# A helical minibinder against a Clostridium phage head-tail joining family protein

Target sequence: MQEIEIFRNGLNEYNEKINDLYVSTIEGYYSLGKNLISINYTDAGAINKNYNEMLSVMITEDSKKVKKDDYFSLDDIKYRIINIQNVEGVYMDLTLERV

Starting binder sequence: NEEEEEELESPSEELLSDITQALLFRKMKRKRFLRHVKQFEKEIKKLEKSGGGAEDDIRELRELMKRQVRNYPKFEKNFEKKLERLKKELNSQ

Folding the sequences together gives this model.
């Protein structure tokens, strides 16, 4: 697991736009989604085009603060969280989109 | 799962619950990792059998597999550190 700082864009107490508001630090495991590869029936050039990048995070007080549209950087790639799925009450799968 | 998390637990019960959750999380992630490696190998083998013209697709799958294989040992290492901390804290109860 890696330590990941989560950020959010929001408003300050004066209703002014603030970027990079710190939300929480969580421990996450980067992986691909449950259905890794979807290949149509054609030959060469038909590969997995329907995989998602995911961050799996144990459900804790810190990870519960995370919301859709929050973002973070991992390995110099910025990701936005586009979906949050609770998996059997054990952990959350955060579906990622590269920004 | 619905009834296990509804009331406050003693410090020792919370630690046992945390350890149980962590072990289950590792089990589920290990299963997914092993499935992904098998899927990568299967799809690469299919593309290699399809003949020429799939080199870019094979390279893409190999890079995805390489990232997974690199990241999973880091997960296991950091998880073991977390588990050791929890066990030590429990034993000090």

## The site

The target, a phage head-tail joining family protein from Clostridium, presents a surface of β-strands and adjoining loops to two helices of the 93-residue binder. The site mixes nonpolar and aromatic side chains, such as target Met58 and Tyr29, with acidic ones, such as target Asp75 and Asp93. All structures and binding effects described here are computed, not measured. Each mutant is built on and compared with the incumbent, the best design up to that point.

## Around target Tyr29, and the binder's N terminus

The Phe75Tyr mutant is predicted to be a much weaker binder than the starting design. Both rings pack from helix 2 against target Met1 and Tyr29, while binder Ala22 and Leu47 lose their contacts and a few others form. The added hydroxyl may be costly to bury without a partner, but the contacts do not clearly explain so large a loss.

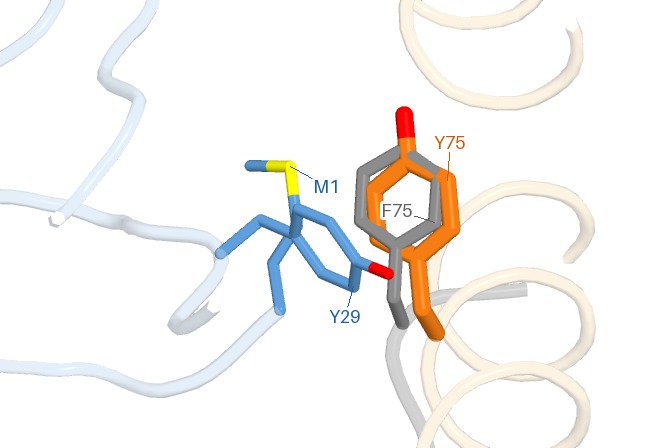
Phe75Tyr beside target Met1 and Tyr29, with the old side chain gray, the new one orange and target residues blue, as in all close-ups. Each close-up shows one of several predicted models, with close polar atoms joined by dashes; the description keeps to bonds found in a majority of the models.

For Glu5Arg, the computed change in binding is negligible. Neither side chain in this N-terminal loop makes steady contact with the target, which probably explains why reversing the charge matters so little.

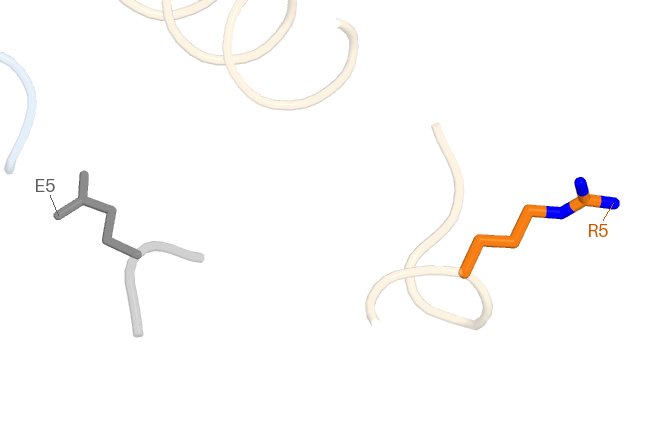
Glu5Arg, with the old binder superposed on the new pose and no target residue near enough to draw.

With Lys29Ser, the predicted complex is likely far looser, and no reliable binding geometry emerges. The helix 1 lysine packs against target Tyr29, Ser56 and Tyr91, hydrogen-bonds to the last two and forms a salt bridge with target Asp93. Serine, short and neutral, presumably cannot supply this combination.

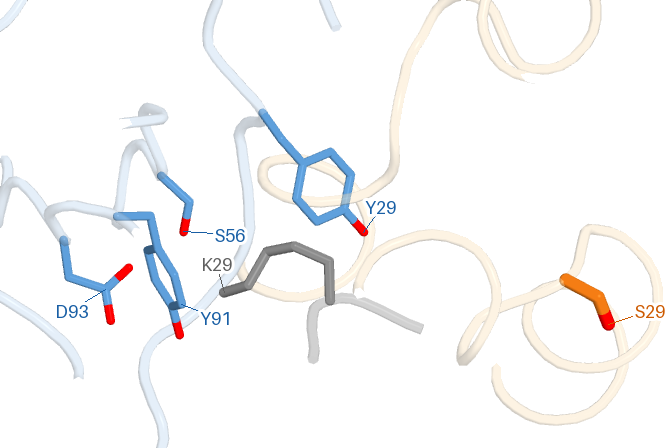
Lys29Ser superposed on the earlier design's pose, with target Tyr29, Ser56, Tyr91 and Asp93.

## The face of helix 1

The predicted affinity of His36Asn/Asn78Gly comes out even with the incumbent. In helix 1, His36 lies against target Leu32 and Leu36 and hydrogen-bonds to the target's Gly33 backbone; asparagine keeps the Leu36 contact and bonds to the Leu32 backbone instead. In helix 2, Gly78 gives up a hydrogen bond to target Met1. Binder Gln68 gains contacts and Gln21 loses some, so gains and losses may cancel.

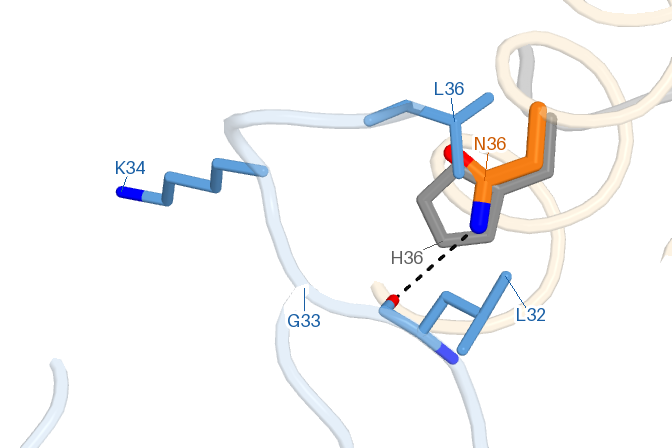
His36Asn with target Leu32, Gly33, Lys34 and Leu36.

The modeled complex suggests that Phe25Trp tightens binding. Tryptophan keeps phenylalanine's contacts with target Met1, Ser56, Met58 and Tyr91, reaches Val57 as well and hydrogen-bonds to Ser56. A larger ring carrying an NH donor seems to suit this mostly nonpolar patch, even though binder Gln21 loses its backbone hydrogen bonds to the target. This mutant becomes the incumbent.

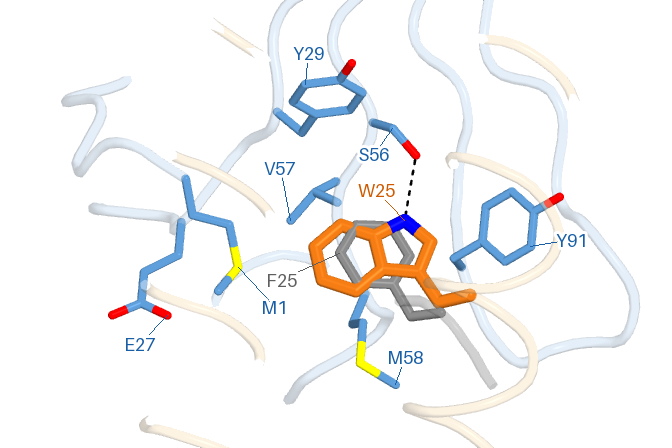
Phe25Trp among target Met1, Glu27, Tyr29, Ser56, Val57, Met58 and Tyr91.

Arg32Phe/Leu64Ile is predicted to bind much more weakly than the incumbent. Binder Arg32 forms a salt bridge with target Asp93 and lies along target Gly33, Lys34 and Met54; phenylalanine retains only Lys34. In helix 2, Ile64 keeps leucine's contact with target Tyr51 and adds target Leu32. The lost charge pair is a plausible cause, but neither replacement is tested alone.

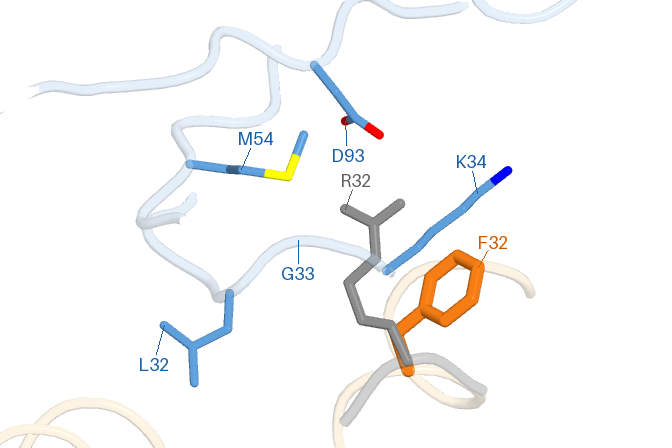
Arg32Phe with target Leu32, Gly33, Lys34, Met54 and Asp93.

For Lys29Arg, the computed change is a large decrease in binding. Arginine preserves the bonds to target Asp93 and Ser56 but exchanges packing on target Tyr91 for a hydrogen bond, and binder Gln68 loses contact with target Leu32. These modest shifts hardly account for the drop. Together with the serine result, they suggest that lysine's size and shape matter here, beyond its charge.

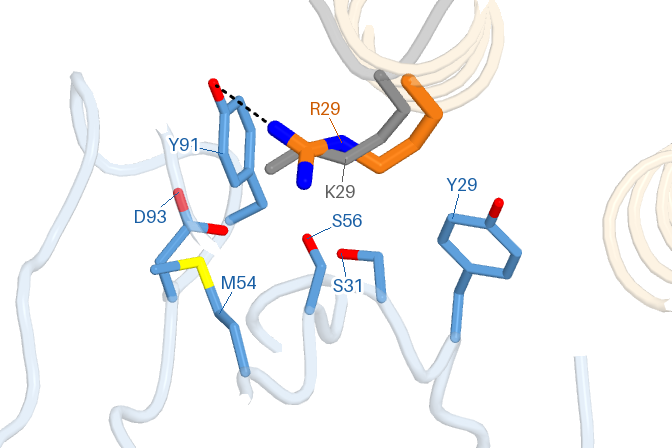
Lys29Arg with target Tyr29, Ser31, Met54, Ser56, Tyr91 and Asp93.

## The interhelical loop and the interface margins

The predicted complex with Ala54Tyr/Asn71His is likely tighter than the incumbent's. Ala54, in the loop between the helices, has no steady contact, whereas tyrosine packs against target Tyr41 and Ile47 and hydrogen-bonds to the target's Gly45 backbone. In helix 2, Asn71 only grazes the target, whereas histidine rests on target Tyr30 and Leu74 and hydrogen-bonds to target Gln2 and Asp75. Both polar rings occupy previously underused surface, so either or both may be responsible. Both are carried forward.

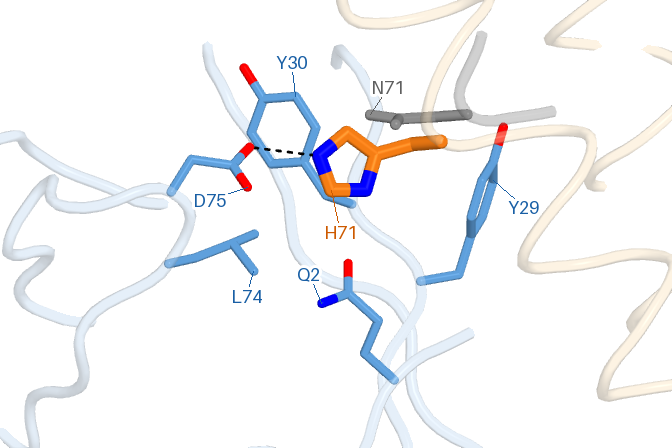
Asn71His with target Gln2, Tyr29, Tyr30, Leu74 and Asp75.

The computed affinity of Ala22Leu comes out level with the incumbent. Alanine in helix 1 packs on target Met58, which the larger leucine only brushes, so the extra bulk apparently buys no useful packing.

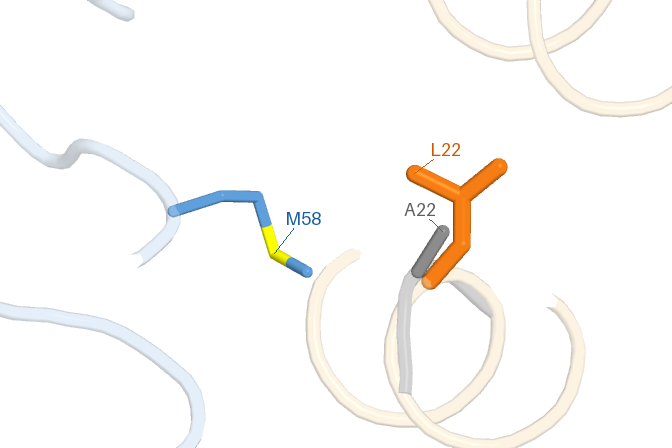
Ala22Leu beside target Met58.

The model suggests that Asn78Gly, now alone, leaves binding essentially unchanged. Glycine loses asparagine's backbone hydrogen bond and most of its contact with target Met1, and binder Tyr54 loses its bond to target Gly45. As in the earlier double mutant, the bond to the target's N-terminal residue appears dispensable.

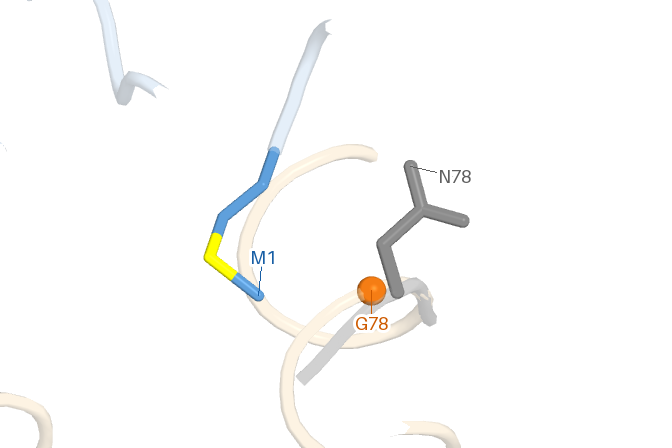
Asn78Gly beside target Met1.

The Glu43Pro mutant is predicted to be a stronger binder and becomes the incumbent. Glutamate packs on target Ile39, whereas proline packs on target Ile37. Further along helix 1, Lys46 and Ser50 now reach target Ile39 and Tyr41, while binder Phe40 leaves target Leu32. Proline usually disrupts helices, but here it may reposition the helix end favorably while removing a charge from a hydrophobic patch.

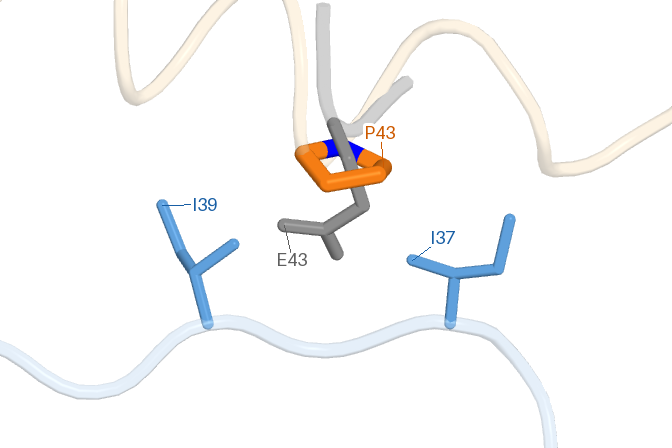
Glu43Pro with target Ile37 and Ile39.

## Along the two helices

For Tyr72Phe, the computed change in binding is minimal. Both rings pack from helix 2 against target Tyr29, suggesting that the hydroxyl contributes little, although binder Lys29 loses its hydrogen bond to target Ser56.

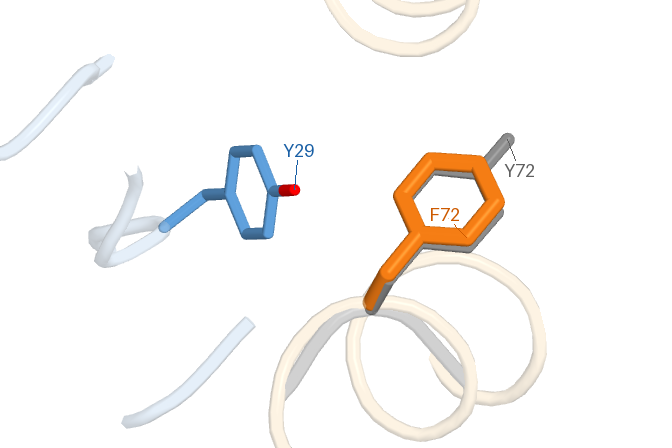
Tyr72Phe beside target Tyr29.

The predicted complex with Gln21Asn is likely no different in strength from the incumbent's. This helix 1 glutamine now only packs on target Val90, a contact the shorter amide also makes.

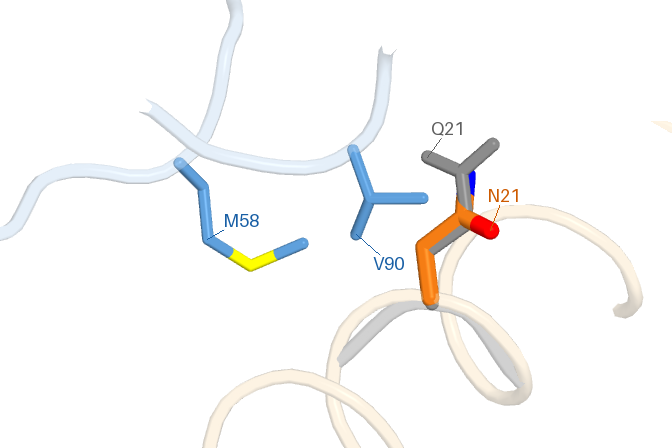
Gln21Asn with target Met58 and Val90.

The predicted affinity of Gln68Leu comes out far behind, and the mutant cannot be placed on the target with confidence. The helix 2 glutamine lies against target Ser31 and Leu32 and hydrogen-bonds to the Leu32 backbone. Leucine is similar in size but cannot make that bond, and might leave a polar backbone group buried without a partner.

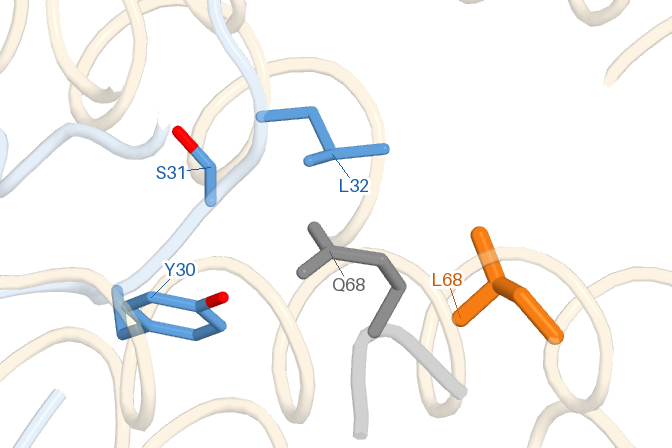
Gln68Leu superposed on the earlier design's pose, with target Tyr30, Ser31 and Leu32.

Modeling Ala22Leu again, now alongside Pro43, suggests no change in binding. Leucine again makes only marginal contact with target Met58, and a salt bridge gained between binder Lys82 and target Glu27 brings no evident benefit.

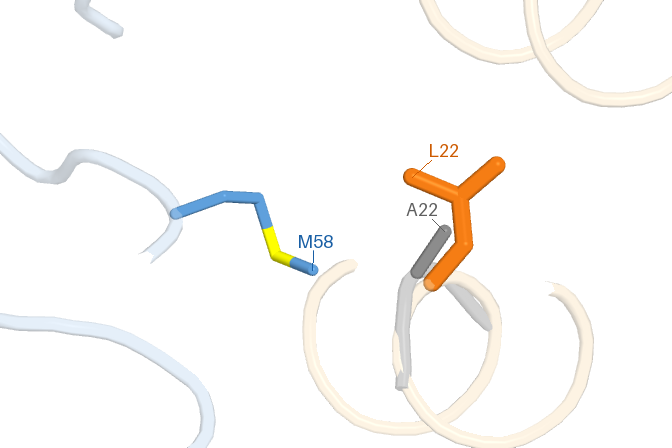
Ala22Leu next to target Met58.

Gln39Gly/Glu60Asp is predicted to be an equivalent binder to the incumbent. Gly39 in helix 1 largely gives up glutamine's packing on target Leu36. Asp60 in helix 2 keeps glutamate's salt bridge with target Lys49 but loses the packing on it and a hydrogen bond to target Tyr51. The lost contacts seem to be secondary.

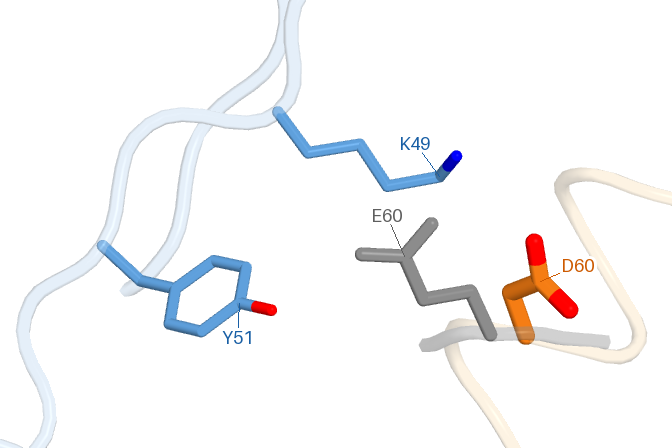
Glu60Asp with target Lys49 and Tyr51.

For Arg67Val, the computed change is a large decrease in binding. The helix 2 arginine forms salt bridges with target Glu53 and Asp75 and hydrogen bonds with target Tyr30 and Tyr79; valine keeps only packing on Tyr30. Losing this polar network probably far outweighs any relief of repulsion from nearby target Arg98.

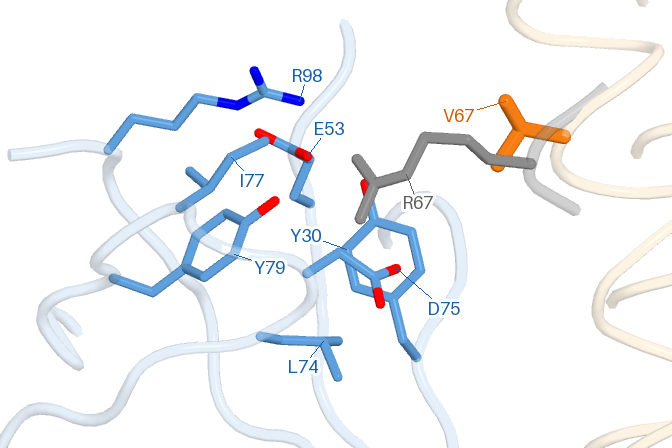
Arg67Val with target Tyr30, Glu53, Leu74, Asp75, Ile77, Tyr79 and Arg98.

## The resulting complex

The best design carries Phe25Trp/Glu43Pro/Ala54Tyr/Asn71His. Its interface is modeled with confidence, and it is predicted to bind far better than the starting design.

Final binder sequence: NEEEEEELESPSEELLSDITQALLWRKMKRKRFLRHVKQFEKPIKKLEKSGGGYEDDIRELRELMKRQVRHYPKFEKNFEKKLERLKKELNSQ

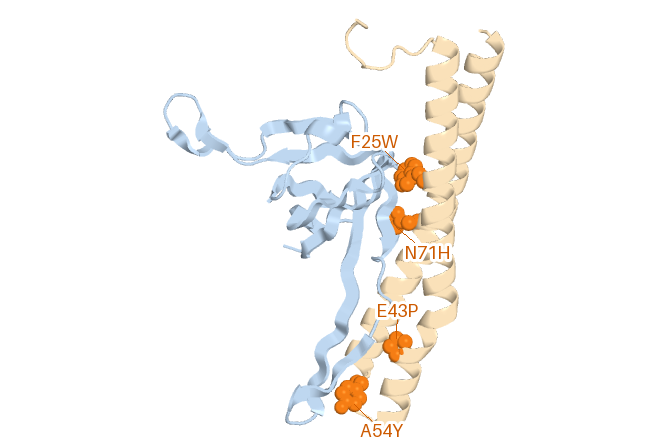
The whole final complex, with the target pale blue, the binder pale orange and side chains that differ from the start as orange spheres.

## What the target wants from a binder

The predictions favor positive side chains facing the target's acidic groups: binder Lys29 at target Asp93, and binder Arg67 at target Glu53 and Asp75. Binder Arg32 probably belongs with them, though it is only changed as part of a pair. They also favor binder Gln68 against the target's Leu32 backbone, Trp25 on the patch around target Ser56 and Met58, and Phe75 against target Met1 and Tyr29.

At the margins, the models favor binder Pro43 beside target Ile37 and, as a pair, polar rings at binder positions 54 and 71. Binder positions 5, 21, 22, 36, 39, 60, 72 and 78 tolerate the replacements tried, without predicted gain.

The predictions argue against nonpolar side chains at binder positions 67 and 68, and against shortening Lys29. Even conservative replacements need caution, since Lys29Arg and Phe75Tyr keep their main contacts yet are predicted to weaken binding sharply.